Scientist: The target is a DUF3019 domain-containing protein from Thalassotalea.

Target sequence: MRFKLGVKRWLLIAGILSQPLVNAQEVVLNISPTICIVNKMGEPCTMTVNVNWQTPNAGNYCLYQDAEQLTCWQNTASIATRLNIHLQQNMMFSLRDQETILAQKQIRVNASAPRKFRRKLRAQWSVF

Starting minibinder: EEPEFDEGDKQALIEFVNQNQYKYGDNALIFFNQILYENGYLPPEYAAYQYMSEEQKQQFQQFRQEFRAFRRQKRAERAQ

Computed backbone of the complex, before any changes:
Amino acid sequence: MRFKLGVKRWLLIAGILSQPLVNAQEVVLNISPTICIVNKMGEPCTMTVNVNWQTPNAGNYCLYQDAEQLTCWQNTASIATRLNIHLQQNMMFSLRDQETILAQKQIRVNASAPRKFRRKLRAQWSVF
Amino acid sequence: EEPEFDEGDKQALIEFVNQNQYKYGDNALIFFNQILYENGYLPPEYAAYQYMSEEQKQQFQQFRQEFRAFRRQKRAERAQ
Repeated sequence: MRFKLGVKRWLLIAGILSQPLVNAQEVVLNISPTICIVNKMGEPCTMTVNVNWQTPNAGNYCLYQDAEQLTCWQNTASIATRLNIHLQQNMMFSLRDQETILAQKQIRVNASAPRKFRRKLRAQWSVF
Repeated sequence: EEPEFDEGDKQALIEFVNQNQYKYGDNALIFFNQILYENGYLPPEYAAYQYMSEEQKQQFQQFRQEFRAFRRQKRAERAQ
């Protein structure tokens, strides 16, 4: 008896429907820089940031810092501006349409180095 | 001749960076760490000058000049 060698390969070519990418744009929120520096954690931090956002359609949008409304724009699809912000801890910035969060970005607070760290790295007796 | 870099100067550098980071981008933190390294506040792993591009070195020279002026102003305010 001979073995039947039948290899049935089912190549299911899933037809990808080419849908037009009409409005594939997402909401973009950029805030930079993203790190505010303090001397000691718990101190208030103030910094200047660039804020850029873009939406597919013009609308009424507000920027929030956590739950606090900072500023709003009417009938606008994009913005580029500079803001002074105040932080005591890491905080979430969000672009909202009314209460709906469209995009968000965390700004962080980092402490600097706590003390002079020169002894071994910069001491005259260790490096000439 | 400039005085030795102290804790008041570190605070001034922090304020300067937070006010000016927006115009230097991510380079501002590199420059901040480089100045702290030079003044004994950070270990050699933060020494970045040797790895800076020529454009970064030019920005760093500008950053230093601006900070030096800011530092002098802050020291004068402390002395009053």

Colleague: Every structure and binding outcome here is predicted from a model of the interface, not measured.

Scientist: The first design is N18F/F32H/Y37N/P44Y. Binder N18 hydrogen bonds to the backbone of target I37 and T48 and lies against I37 and M47. Binder F32 touches target I37 and S112, while the other two make no steady contact. Do these substitutions weaken binding?

Colleague: Yes, predicted binding is far weaker, with no reliable pose. Phenylalanine cannot replace asparagine's side-chain hydrogen bond, which may matter, but four changes share the blame.

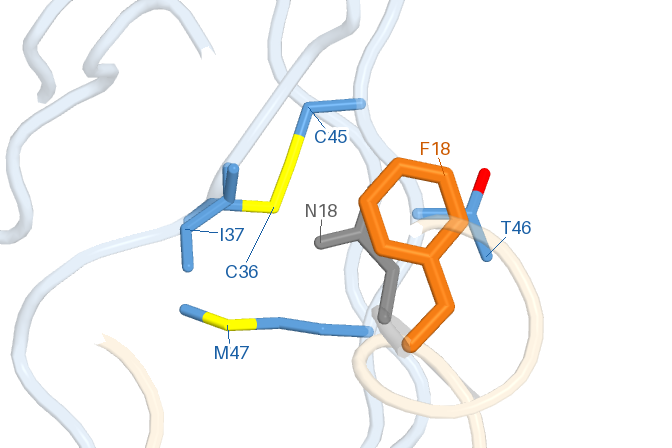
N18F near target I37 and M47, with the old side chain gray, the new one orange and target residues blue. Here and below, any dashes link polar atoms that lie close in one sampled model; the text follows the consensus of the predictions, so the two can differ.

Scientist: How does F32I/G40E compare with the parent sequence, still the starting one? Besides F32's contacts, the binder's loop residue G40 pairs its backbone with target F117 and R118.

Colleague: It falls far short in predicted affinity. The binder shifts, I32 touches only target I37, and E40 meets target K120 and L121 instead. Binder K10 and Y41 also lose contacts. The loop may need glycine's flexibility, though the smaller residue at 32 could also cost.

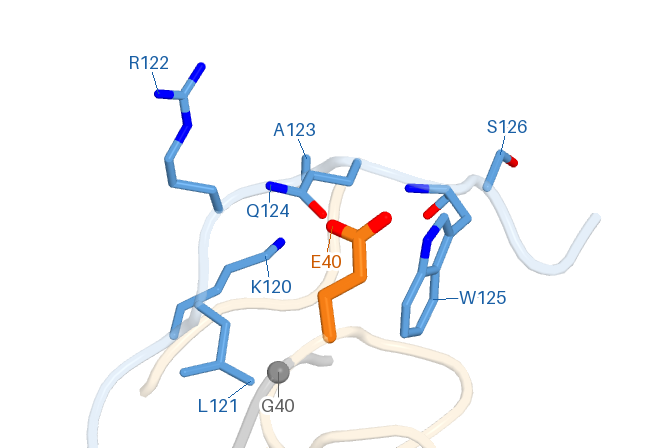
G40E with target K120, L121 and the residues following them.

Scientist: What does K10Y/L42F do to recognition? K10, in the binder's first helix, hydrogen bonds to target N39, S112 and A113, and L42 rests on A113.

Colleague: Predicted recognition suffers. Y10 reaches target P114 and the S112 backbone, and F42 meets target R115 and F117. Those gains apparently don't offset losing the bond to N39 and binder I14's contact with target V38.

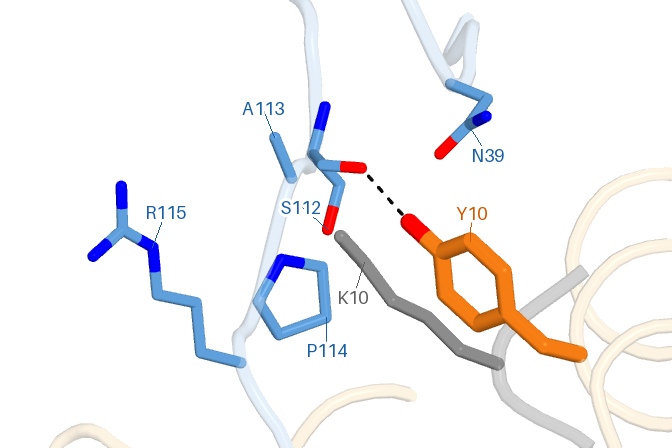
K10Y beside target N39, S112 and P114.

Scientist: In E1D/Q21M, binder E1 has no stable contact, while Q21 touches target P33 and hydrogen bonds to the I35 backbone. Is this a weaker binder?

Colleague: No, it is predicted to be stronger, and becomes the parent sequence. M21 keeps the P33 contact without the hydrogen bond, and D1 stays uninvolved. Methionine plausibly suits the nonpolar proline ring, although its effect isn't isolated.

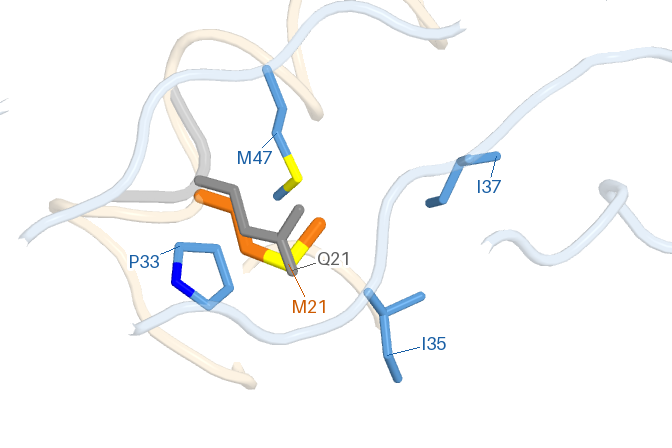
Q21M beside target P33 and I35.

Scientist: How does K10Y/F70Y compare? K10 now bonds to target N39 and S112, and F70, in the binder's third helix, is off the interface.

Colleague: Its predicted affinity is lower. Y10 bonds to target S112 and A113 and lies against R115, while Y70 adds no contact. Both K10Y designs lose the N39 bond, suggesting that the flexible lysine serves this spot better.

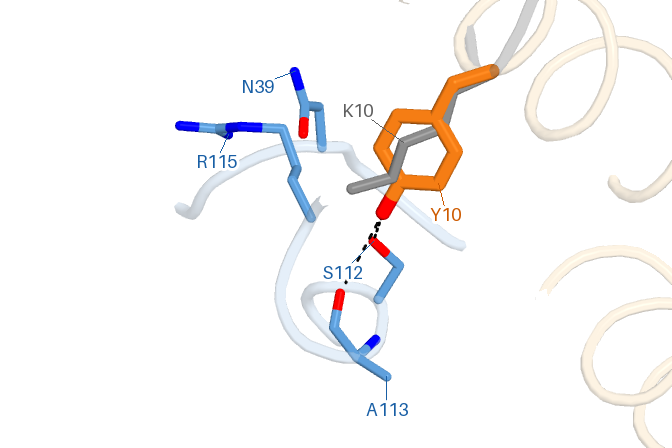
K10Y among target N39, S112, A113 and R115.

Scientist: And the effect of Q11R/Y37L on recognition? Binder Q11 only grazes target N39, and binder Y37 now makes a backbone hydrogen bond to target R119.

Colleague: It looks essentially the same in the prediction, so the parent sequence stays. R11 still just brushes N39. The R119 bond disappears, as does binder Y41's contact with target R115, so neither seems essential.

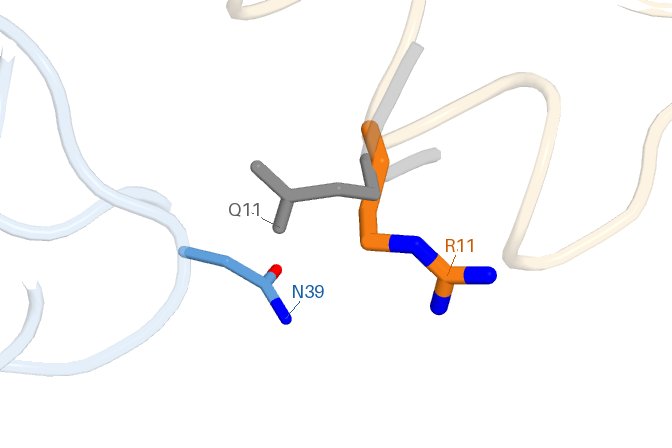
Q11R near target N39.

Scientist: Does F5E/E7S/N18W/Y37H weaken binding? Binder F5 now has no steady partner, E7 skims target R115, N18 sits against target I37, M47 and T48, and Y37 bonds to target R119.

Colleague: Yes, it is predicted to be much weaker, and no dependable pose emerges. Tryptophan may be too bulky for N18's place against the target strands, but the other substitutions could contribute.

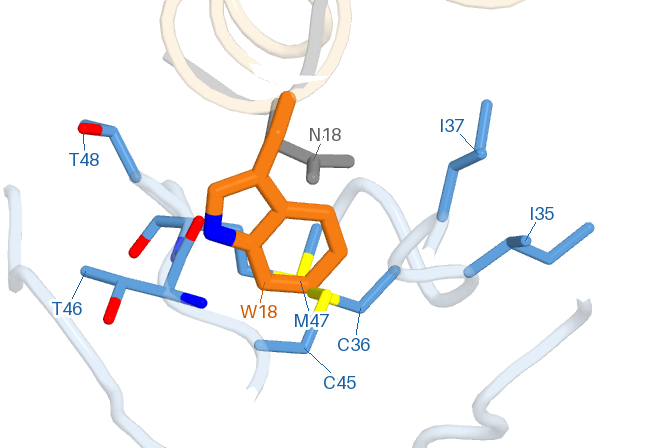
N18W laid onto the earlier design's pose, near target I37, M47 and T48.

Scientist: How does Y22S/Y37D fare? Binder Y22 lies across target T48, V49, N50 and R82, with a backbone hydrogen bond to N50, and Y37 has its R119 bond.

Colleague: Predicted affinity falls far below the parent's, without a trustworthy pose. Serine cannot cover the surface that the ring does, a likely cost, though aspartate could also unsettle the binder's second helix.

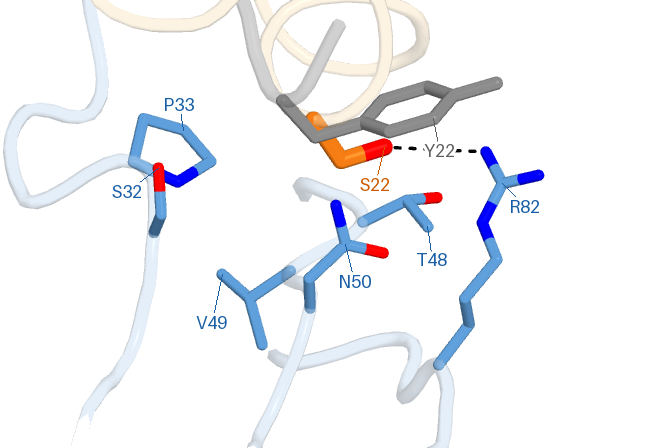
Y22S with target T48, V49, N50 and R82.

Scientist: What about recognition with Q19S/P43I? Binder Q19 lightly touches target T48, and P43 rests against target F117.

Colleague: Modelled recognition declines. S19 still grazes T48, but the pose shifts, leaving I43 just brushing target P114 while binder L42 takes over F117. Proline's rigidity may help set this loop's shape.

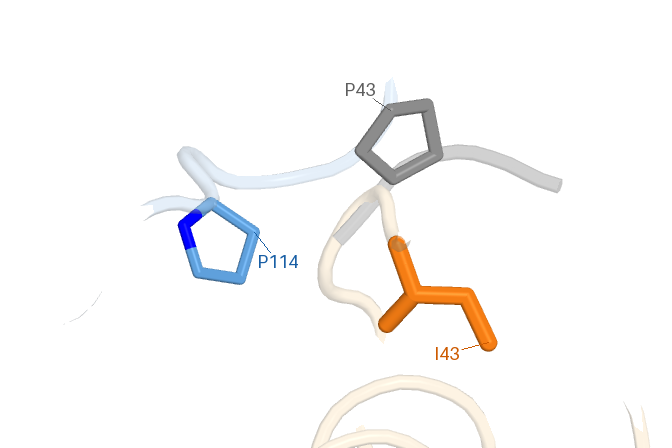
P43I near target P114, with the old binder laid onto the new pose.

Scientist: Is F5V/E7D/L29S/P43L a weaker binder? Binder L29, in the second helix, contacts target I37. P43 meets target F117, E7 skims R115, and F5 has no regular partner.

Colleague: Yes, weaker by prediction. L43 keeps F117, but V5, D7 and S29 make no steady contact. The binder moves, gaining hydrogen bonds from Q19 to target T46 and T48 but losing contacts with V38, S112 and R115. Removing leucine's nonpolar cover from I37 is one plausible cause.

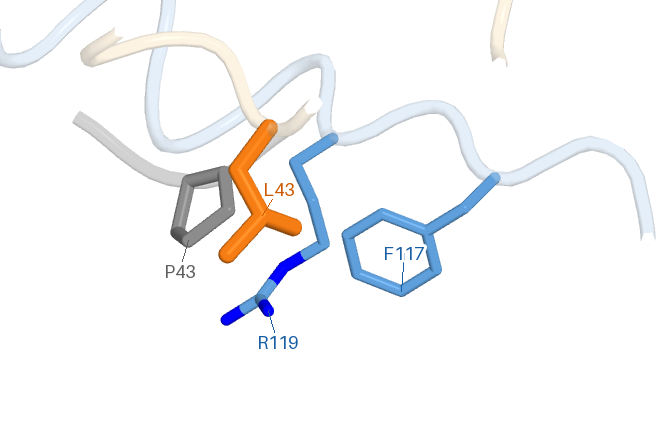
P43L beside target F117 and R119.

Scientist: How does E4Q/D26F/Y41F/Q50P compare? Of these binder residues, only Y41 has a lasting contact, with target R115.

Colleague: It outperforms the parent sequence in predicted affinity and replaces it. None of the new residues holds a steady contact. The pose shifts, binder P43 leaves target F117, and binder Y22 gains a hydrogen bond to target R82. That bond may help, but the contacts don't reveal which substitution is responsible.

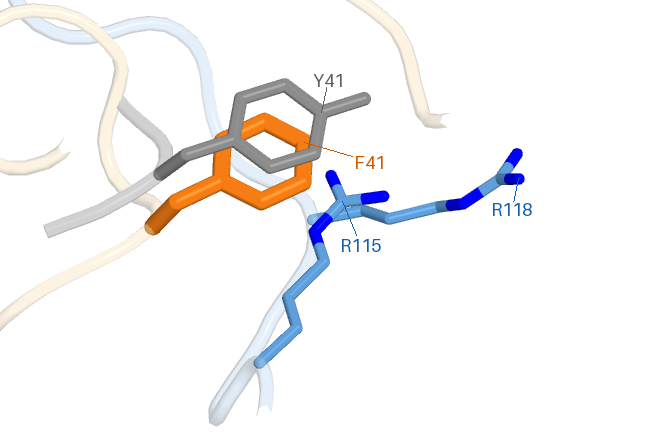
Y41F with target R115 and R118.

Scientist: How does Q4E/M21Q/Y22E/R64Q affect recognition? Binder M21 touches target P33, Y22 covers target T48 to N50 and bonds to R82, and Q4 and R64 are off the interface.

Colleague: Predicted recognition suffers badly. In a shifted pose, Q21 regains its bond to target I35, and E22 bonds to N50 and forms a salt bridge with R82, but leaves T48 and V49. Charge pairing seems a poor exchange for the ring, though two previously adopted substitutions are also undone.

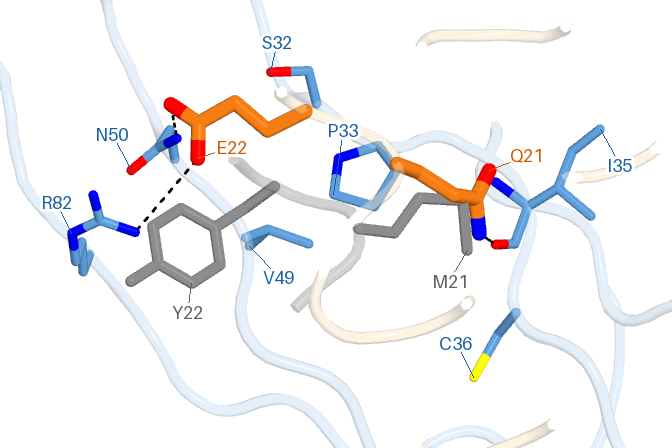
Y22E and M21Q with target P33, I35, N50 and R82.

Scientist: Does E7Q/N18M/Q19Y/Y22F weaken binding? Binder N18 and Y22 both grip the target strands around T48, Q19 grazes that residue, and E7 now has no partner.

Colleague: Yes, greatly in the prediction, and the pose is unresolved. Methionine lacks N18's amide and phenylalanine lacks Y22's hydroxyl, so two side-chain hydrogen bonds are probably lost together.

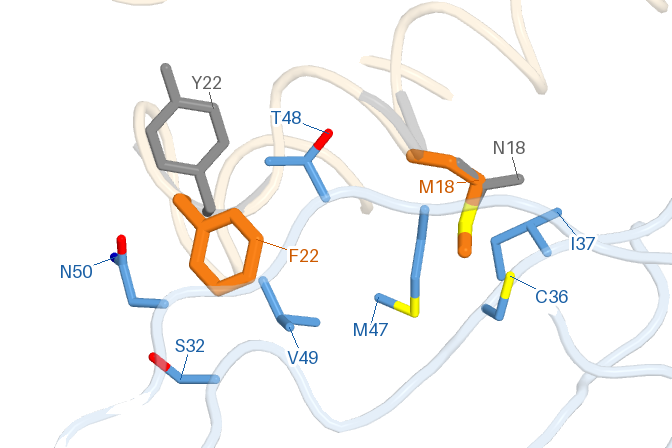
N18M and Y22F laid onto the earlier design's pose, near target I37, M47, T48 and N50.

Scientist: How does I14Y/M21K compare? Binder I14 nestles against target I37, V38 and N39, and M21 against target P33.

Colleague: It falls far short in the prediction, with no convincing pose. Tyrosine may crowd the isoleucine's site, and lysine brings a charge to a nonpolar contact. Either could be responsible.

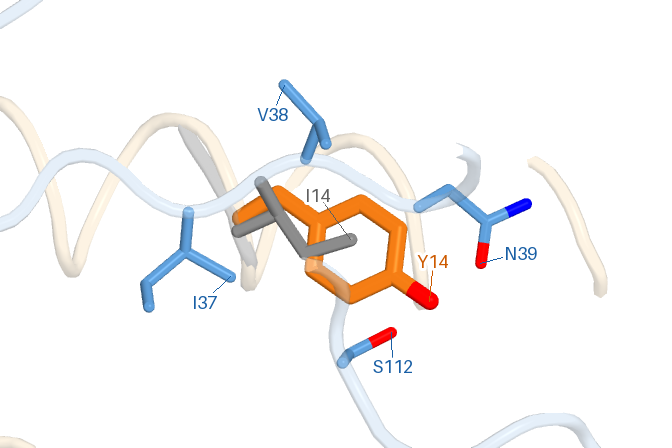
I14Y laid onto the earlier design's pose, beside target I37, V38 and N39.

Scientist: What does N18P/M21Y do to recognition? These are the binder residues bonding to target I37 and T48 and touching P33.

Colleague: Predicted recognition is far poorer. The binder docks differently, with P18 against target L121, Q124, W125 and F128, and Y21 on W125. Proline has neither a side-chain amide nor a backbone NH, so it likely disrupts both the original bonding and the helix.

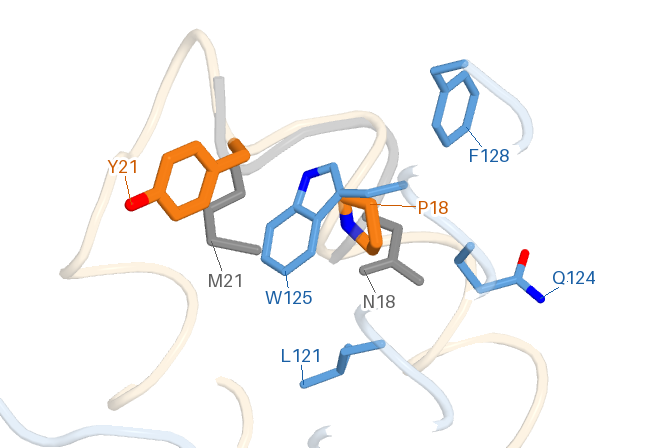
N18P and M21Y near target L121, W125 and F128, with the old binder laid onto the new pose.

Scientist: Is Q4E/Y22F/F41S/Y46F a weaker binder? Among these binder residues, only Y22 has steady contacts, with target T48, V49, N50 and R82.

Colleague: Yes, predicted binding is far weaker. F22 keeps the packing and backbone bond but loses the hydrogen bond to R82. E4 grazes target R122, while S41 and F46 stay uninvolved. As the pose shifts, binder F5 and Q19 gain contacts and F32 leaves target S112. The hydroxyl may matter, though the other substitutions could alter the binder's shape.

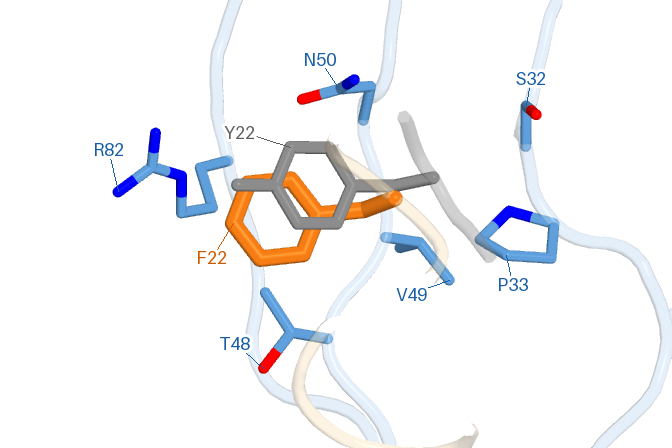
Y22F against target T48, V49, N50 and R82.

Scientist: Which design is best overall?

Colleague: The one carrying E1D/Q21M and E4Q/D26F/Y41F/Q50P. It has a confidently modelled interface and is predicted to bind far better than the starting sequence.

Its sequence is: DEPQFDEGDKQALIEFVNQNMYKYGFNALIFFNQILYENGFLPPEYAAYPYMSEEQKQQFQQFRQEFRAFRRQKRAERAQ

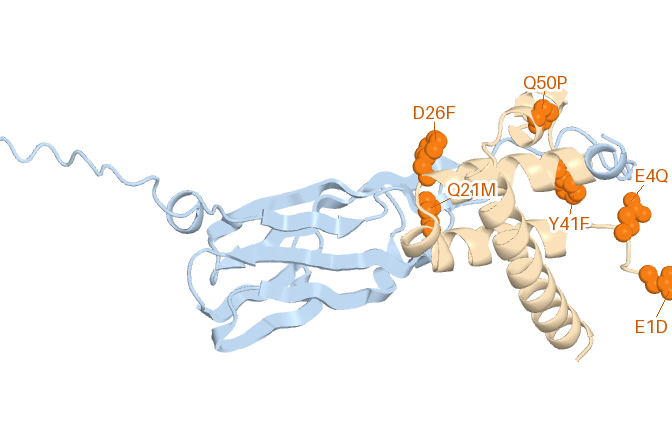
The final complex, with the target pale blue, the binder pale orange and side chains that differ from the start as orange spheres.

Scientist: What does this target want from a binder?

Colleague: The predictions favor a first helix lying along the target's strands. On the binder, that means lysine at 10 bonding to target N39, a compact hydrophobic residue at 14 against I37 and V38, and asparagine at 18 bonding to the I37 backbone. Methionine at 21 suits target P33, and tyrosine at 22 covers T48 to N50 while bonding to R82. From the second helix, L29 supplies nonpolar contact with target I37, and F32 rests on S112.

They disfavor aromatics at binder positions 10, 14 and 18, methionine or proline at 18, lysine at 21, and replacing Y22. Designs altering G40 or P43 also fare worse, while contacts with target R115 to R119 appear dispensable. Every substitution comes with others, so each of these preferences remains an inference.